# Mutating a minibinder against a Legionellales pyrophosphokinase

The target was 2-amino-4-hydroxy-6-hydroxymethyldihydropteridine pyrophosphokinase from Legionellales.

Target sequence: MASVFLALGSNLGDSTQNISKAIALLKDDPGILLSQQSSFYRSQPLGCLDQPEYINAVVEVQTSYSPESLLIVTQAIEAELGRKRVIGQRWQSREMDIDIILYGSEFIQTPYLQIPHYAMKERAFVLYPLLEITPDLILPCGHTLRSCCDTLNQNDLEKLASSVETVI

Starting binder sequence: EEEEEEGGTPEGRRRRAARRIIRLLRRLARLFFPAEMEQIEELLEELEKYLEEEQYEKVDKFAEVFLEYYQADDPAEFIEKLREAL

Folding the sequences together gives this model.
């Protein structure tokens, strides 16, 4: 079993419901054990005044899947919950994004998978939910998660007041 | 399709997970390559035989090749690479 962190995001439809459904599908998967779940966080896309707000969360899972098999699982969940069928449009709000941000201490660089996620250190909406559930984490690059968070501006990031419980 | 009894053994969980991966690969293949599904289904059936023999590494390798090639918009290469992975 490997310890893995997934980032979930949604900004179309009922975003909190979409994230909750994605988490439920992860929990139902026979190769996945959900160990922790962050609160939901609200953010606004930078420079996009008319875009819907984004809702984000991070989960920790234990998995027997390889990184590649886990990606298949997450892509299938995205397809089930949020595949858009909008003809002629390219810049879309998304019902559901699931990113593998960390897979144990592994470094993976392939055309289809980059772990650690290539942009995670620049995204407050990833790092702050991650800090909530694993505050003492040291990233594979050697920096502490907290030090990475200290370098970010929290522009328009709001932790939602929720009674979401951590599942053990 | 025969299901094992509920027991939660490590091997039983690994087998159920691998079976789910094959189902998900089939669904993704149908989405991306509907015209080629007859050929792809033959490959998936062969992969299921490896799963029955508990050759989970074959499932992992097949999935890796699938991910590398399924979005490249070249159905013939995709199928060739999947066949080589078996």
């Amino acid at each position: 079993m490997a310890s893995v962190f997934l980032a979930l995001g949604s900004n179309l439809g009922d975003s909190t419901q979409n994230i909750s459904k994605a988490i439920a599908l992860l929990k139902d998967d026979p190769g996945i054990l959900l160990s922790q779940q962050s609160s939901f966080y609200r953010s606004q896309p930078l420079g996009c005044l008319d875009q819907p707000e984004y809702i984000n969360a991070v989960v920790e899972v234990q998995t027997s899947y390889s990184p590649e098999s886990l990606l298949i699982v997450t892509q299938a969940i995205e397809a089930e919950l949020g595949r858009k069928r909008v003809i002629g449009q390219r810049w879309q709000s998304r019902e559901m994004d699931i990113d593998i941000i960390l897979y144990g201490s592994e470094f993976i660089q392939t055309p289809y998978l980059q772990i650690p996620h290539y942009a995670m250190k620049e995204r407050a909406f990833v790092l702050y939910p991650l800090l909530e559930i694993t505050p003492d984490l040291i990233l594979p690059c050697g920096h502490t998660l907290r030090s990475c968070c200290d370098t970010l501006n929290q522009n328009d990031l709001e932790k939602l007041a929720s009674s979401v419980e951590t599942v053990i | 399709e025969e299901e094992e009894e509920e027991g939660g053994t490590p091997e039983g969980r690994r087998r159920r997970a691998a079976r789910r991966i094959i189902r998900l690969l089939r669904r993704l293949a149908r989405l991306f390559f509907p015209a080629e599904m007859e050929q792809i289904e033959e490959l998936l059936e062969e992969l299921e035989k490896y799963l029955e023999e508990e050759q989970y590494e074959k499932v992992d390798k097949f999935a890796e090749v699938f991910l590398e090639y399924y979005q490249a918009d070249d159905p013939a290469e995709f199928i060739e690479k999947l066949r080589e992975a078996l």

All structures and outcomes here were computed by a predictive model, and none was confirmed by experiment.

1. R20A/Y70F ranked far worse than the starting binder, which remained the incumbent. Binder R20, in helix 1, had lain against target D29 and P30 and formed a salt bridge with D29. Binder Y70, in helix 3, had hydrogen-bonded to target Q75. Alanine cannot pair with a charge and phenylalanine lacks the hydroxyl, so two polar links were removed at once. The model could not place the variant reliably, and neither mutation could be singled out.

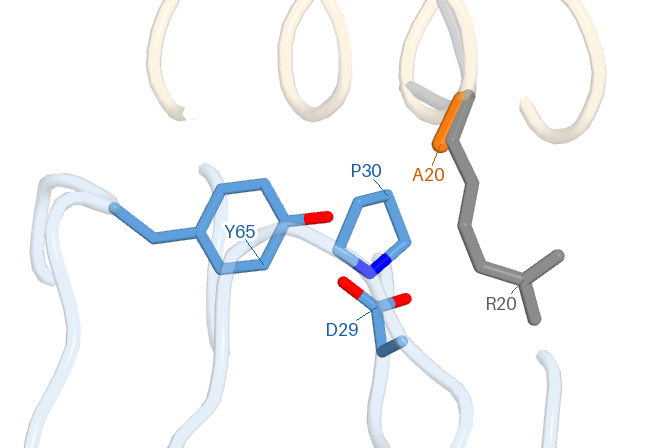
R20A, laid onto the earlier design's pose near target D29, P30 and Y65, with the old side chain gray, the new one orange and target residues blue. Each close-up shows one of several predicted models, with close polar atoms joined by dashes; a bond that most other predictions lack is treated as absent in the text.

2. With E68N/Q71N, the design ranked worse than the incumbent. Binder position 68, in helix 3, still touched target Y112 as a shorter, uncharged asparagine, while binder loop position 71 lost its faint contact with target Q75. A new hydrogen bond from binder D60 to target S69 did not make up the difference. Lost reach or charge may have mattered, though the contacts gave little explanation.

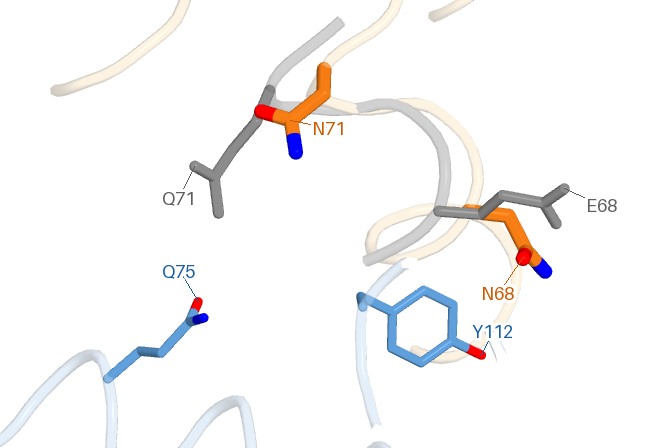
E68N/Q71N, shown with target Q75 and Y112.

3. L25M/F32R was predicted to stabilize the complex greatly and became the incumbent. Both sites lay in binder helix 1. Methionine packed against target I72, as leucine had, and position 32 made no consistent target contact before or after. The changes came elsewhere: binder L28, L31 and F66 gained packing against target Q75, R83 and I72 respectively, while binder Y70 lost its hydrogen bond to target Q75. The helices may have settled more snugly, but the credit belonged to the pair.

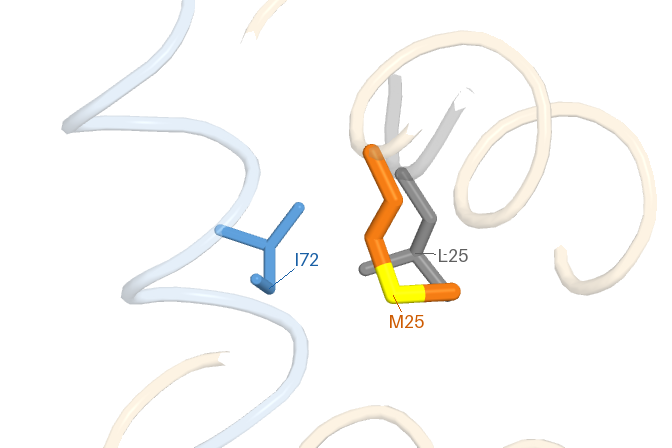
L25M, shown with target I72.

4. The L28V/Q71F design ranked far worse than the incumbent, and the model found no dependable bound arrangement. Binder L28, in helix 1, had rested on target Q75 and A76, while binder Q71 had only grazed target Q75. Valine is shorter than leucine and less comfortable in a helix, and phenylalanine put a large nonpolar ring in a loop. Either might have disturbed the fit.

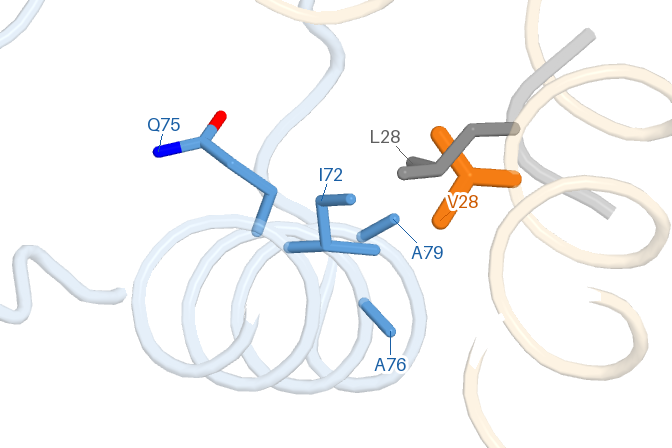
L28V, shown with target I72, Q75, A76 and A79.

5. M25L/E68Y was predicted to destabilize the complex substantially. The restored binder leucine still met target I72, and the tyrosine at binder position 68 touched target P111 as well as Y112. Binder D60 gained a hydrogen bond to target S69, but binder F66 lost contact with target I72. The ring's extra contact was therefore no guarantee of a better fit, perhaps because its bulk shifted helix 3.

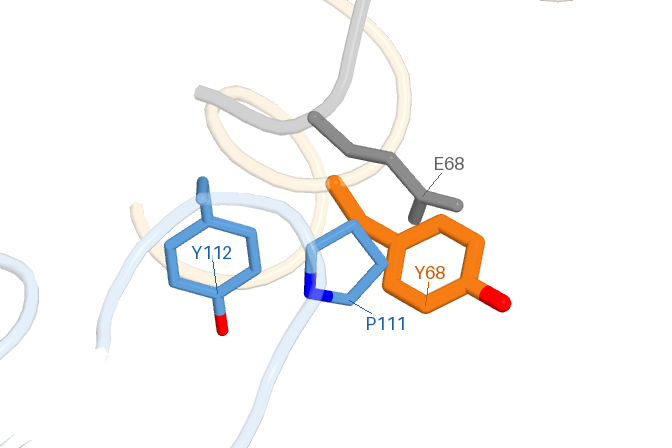
E68Y, shown with target P111 and Y112.

6. R20M/L31I left the ranking essentially unchanged, and the incumbent was kept. Methionine at binder position 20 retained the contact with target P30 but gave up the salt bridge to D29. Isoleucine at binder position 31 left target R83 and merely brushed A79. Binder D60 gained hydrogen bonds to target S66 and S69, while binder I21 and L24 lost contact with target I72. Gains may have offset losses, and the salt bridge appeared dispensable in this setting.

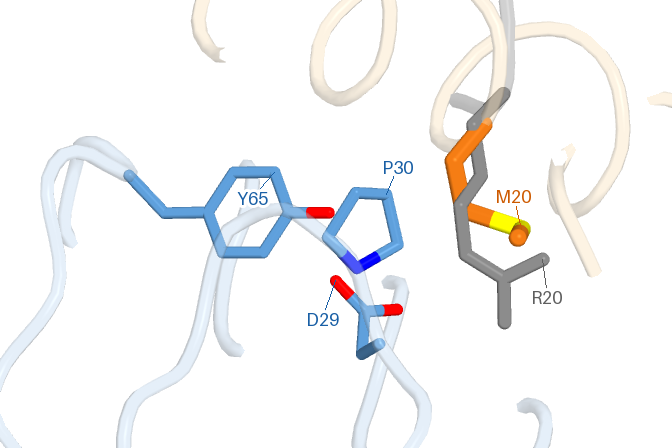
R20M, shown with target D29, P30 and Y65.

7. R27E/L28A ranked about level with the incumbent and was not adopted. The charge reversal in binder helix 1 removed the salt bridge to target E80, and alanine no longer reached target Q75 or A76. Binder L31 and F66 also lost their packing, whereas binder R16 and A17 met target P30, and binder D60 met target S66. Contact apparently shifted toward the start of helix 1. Since alanine was tolerated here, shortening position 28 was unlikely to explain design 4 by itself.

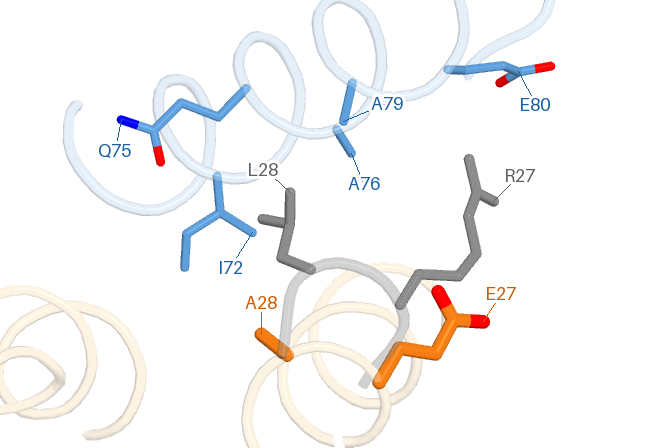
R27E/L28A, shown with target I72, Q75, A76, A79 and E80.

8. For I21L/L31V, the prediction was a large destabilization of the complex. Binder I21, in helix 1, had spanned target Y65, S69 and I72, but leucine kept only the last two. Valine at binder position 31 scarcely reached target R83. Binder L24 lost target I72 and binder L28 lost target Q75, although binder R16 gained target P30. Because position 31 had accepted isoleucine, suspicion fell mainly on I21L, which moves the side chain's branch point and may have unsettled its neighbors.

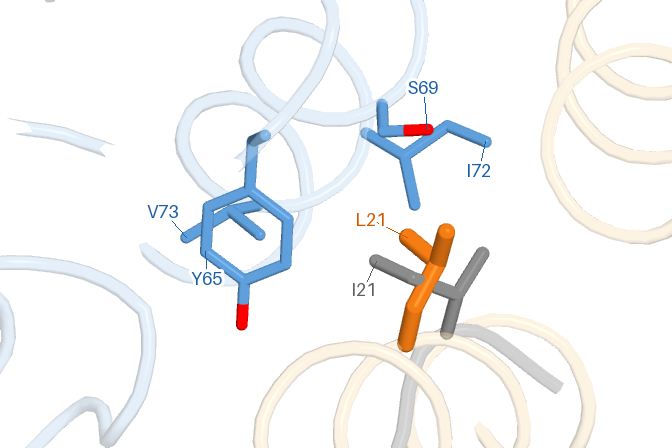
I21L, shown with target Y65, S69, I72 and V73.

9. L31A/L67V made no appreciable difference to the ranking, so the incumbent stayed. Alanine at binder position 31 lost target R83, further suggesting that this contact was optional. Valine at binder position 67, in helix 3, kept all of leucine's partners: target E68, L71, I72 and Y112. Binder R16 also picked up target P30. A smaller aliphatic side chain seemed sufficient for the largely nonpolar patch under position 67.

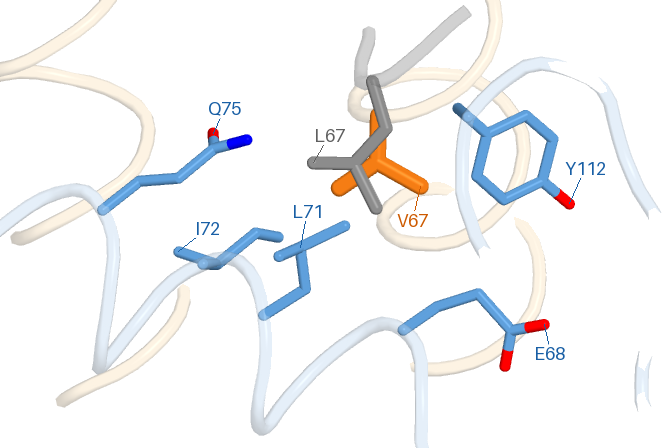
L67V, shown with target E68, L71, I72, Q75 and Y112.

10. A17E/A18G ranked better and replaced the incumbent. Binder A17, in helix 1, had only skimmed target Y65, whereas glutamate lay against it and hydrogen-bonded to target S64. Binder position 18 had no regular target contact as either residue. Elsewhere, binder E64 gained packing on target Y112 and binder L31 lost target R83. Glutamate plausibly suited this loop by offering a carbon stem to the ring and a polar tip to the serine, although the glycine's contribution was not separated.

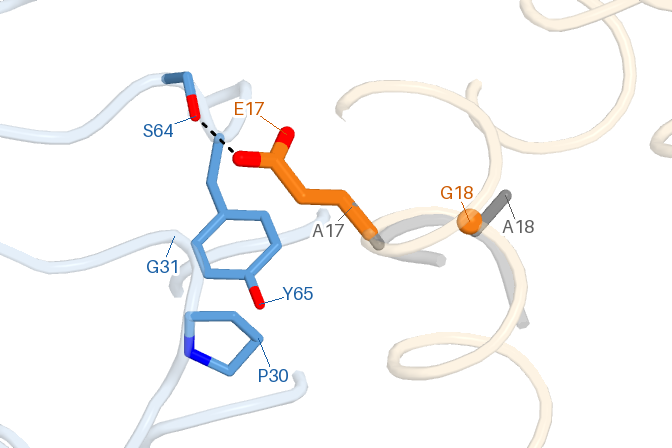
A17E/A18G, shown with target P30, G31, S64 and Y65.

11. L67M/E68V was predicted to destabilize the complex relative to the incumbent. Methionine at binder position 67 held target L71 and I72 but traded target E68 and Y112 for Q75. Valine at binder position 68 still touched target Y112. The longer methionine may have slid partly off the patch that leucine and valine both covered. However, every design replacing binder E68 had ranked worse, so losing that glutamate was also a possible cause.

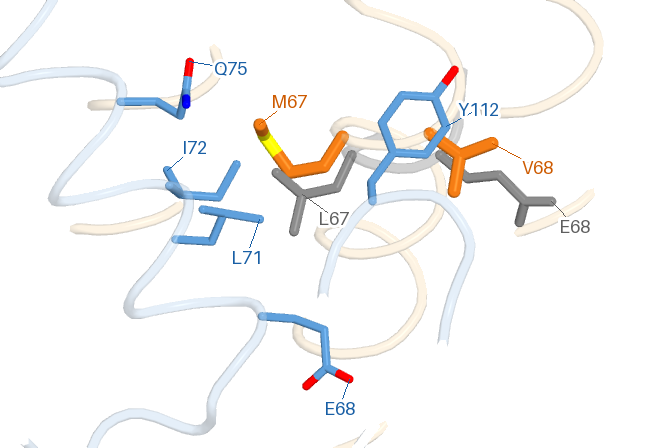
L67M/E68V, shown with target E68, L71, I72, Q75 and Y112.

12. The A63V/L67F design ranked far below the incumbent. In binder helix 3, valine at position 63 packed against target E68 and I72, where alanine had only brushed I72. Phenylalanine at binder position 67 kept target L71, I72 and Y112 but, like methionine, exchanged target E68 for Q75. Binder E64 also lost contact with target E68. The ring may have been too bulky, particularly with position 63 enlarged one helical turn away.

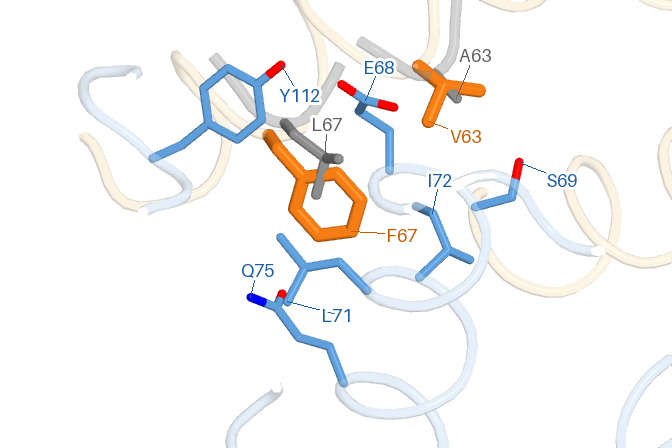
A63V/L67F, shown with target E68, S69, L71, I72, Q75 and Y112.

13. L28R/K49E was predicted to destabilize the complex severely. Arginine at binder position 28 replaced leucine's packing on target Q75 and A76 with a hydrogen bond to Q75. Binder position 49, in helix 2, made no lasting target contact with either charge. Binder R27 lost its salt bridge to target E80 and binder E64 lost target Y112, while binder D60 gained target S66. A long, charged residue may have fitted poorly where leucine and alanine were tolerated, though an indirect effect of K49E remained possible.

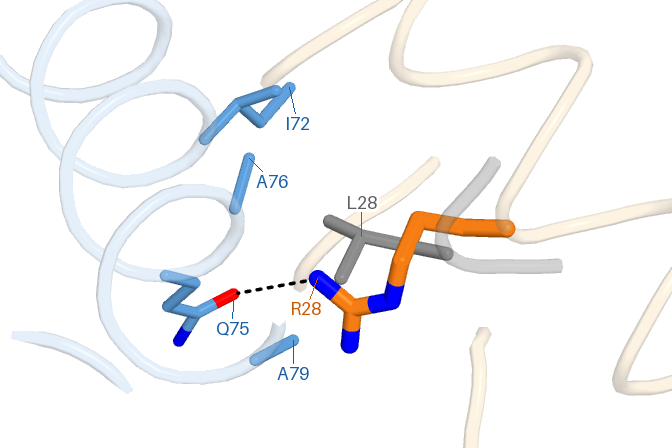
L28R, shown with target I72, Q75, A76 and A79.

14. R20H/A63I was predicted to stabilize the complex and took over as the incumbent. Histidine at binder position 20 replaced the salt bridge to target D29 with a hydrogen bond and also packed against target P30, a natural role for a polar ring. Isoleucine at binder position 63 reached target E68 and I72, probably filling space that alanine had left open. Both sites gained packing, and either could have driven the improvement.

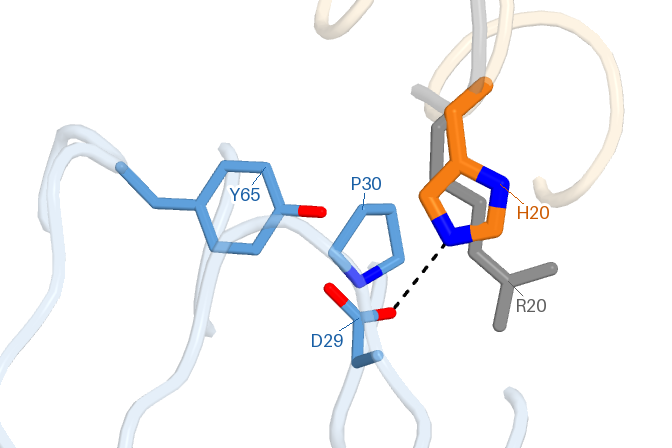
R20H, shown with target D29, P30 and Y65.

15. I63L/Y70V ranked about the same as the incumbent, which was retained. Leucine at binder position 63 kept target E68 and I72 and added S69. Binder Y70 had by then been resting on target W91, and valine gave up that contact for a glancing one with Q75. Binder E68 also lost its packing on target Y112. Neither the exact branching at position 63 nor the ring at position 70 appeared essential.

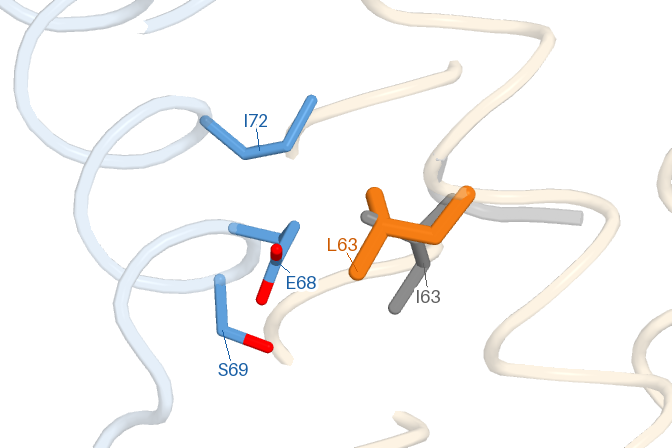
I63L, shown with target E68, S69 and I72.

16. With M25L/I63V, the predicted stability of the complex hardly moved, and the incumbent stood. Leucine at binder position 25 still packed on target I72, while valine at binder position 63 kept target E68 but lost I72. This tolerance pointed to E68Y as the likelier problem in design 5 and L67F in design 12. It also cautioned against crediting methionine alone for design 3, although the surrounding sequence had changed since then.

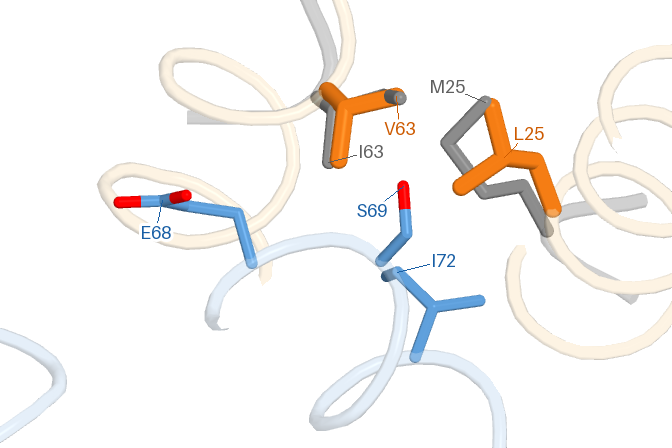
M25L/I63V, shown with target E68, S69 and I72.

The best binder overall was design 14, which carried A17E/A18G/R20H/L25M/F32R/A63I and ranked far better than the start, with a confidently predicted interface.

Final binder sequence: EEEEEEGGTPEGRRRREGRHIIRLMRRLARLRFPAEMEQIEELLEELEKYLEEEQYEKVDKFIEVFLEYYQADDPAEFIEKLREAL

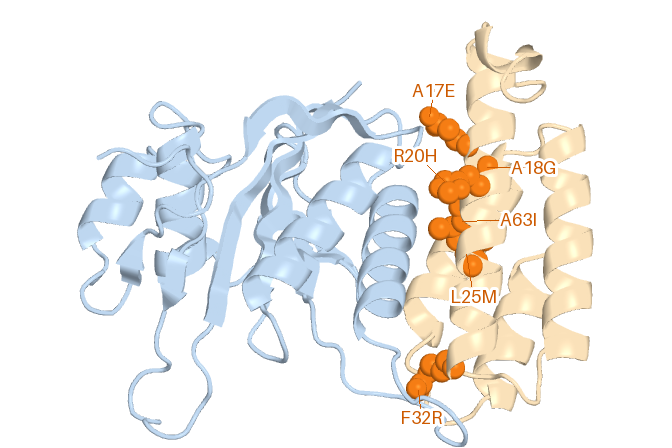
The whole final complex, with the target pale blue, the binder pale orange and side chains that differ from the start as orange spheres.

The predictions favored a nonpolar core around target I72, supplied by binder I21, L24, M25 and L28 in helix 1 and I63, F66 and L67 in helix 3. Within it, they favored isoleucine at position 21, methionine or leucine at 25, a branched aliphatic residue at 63, and leucine or valine at 67. At the rim, the best design used binder E17 against target S64 and Y65, binder H20 against target D29 and P30, and binder E68 beside target P111 and Y112. It also kept binder R32, whose possible benefit the contacts did not explain. Binder positions 27, 31 and 70 appeared more forgiving.

The predictions disfavored designs with leucine at binder position 21, valine or arginine at 28, methionine or phenylalanine at 67, any tested replacement of binder E68 or Q71, or the R20A/Y70F pair. Because mutations always came in pairs, these single-position preferences remained inferences.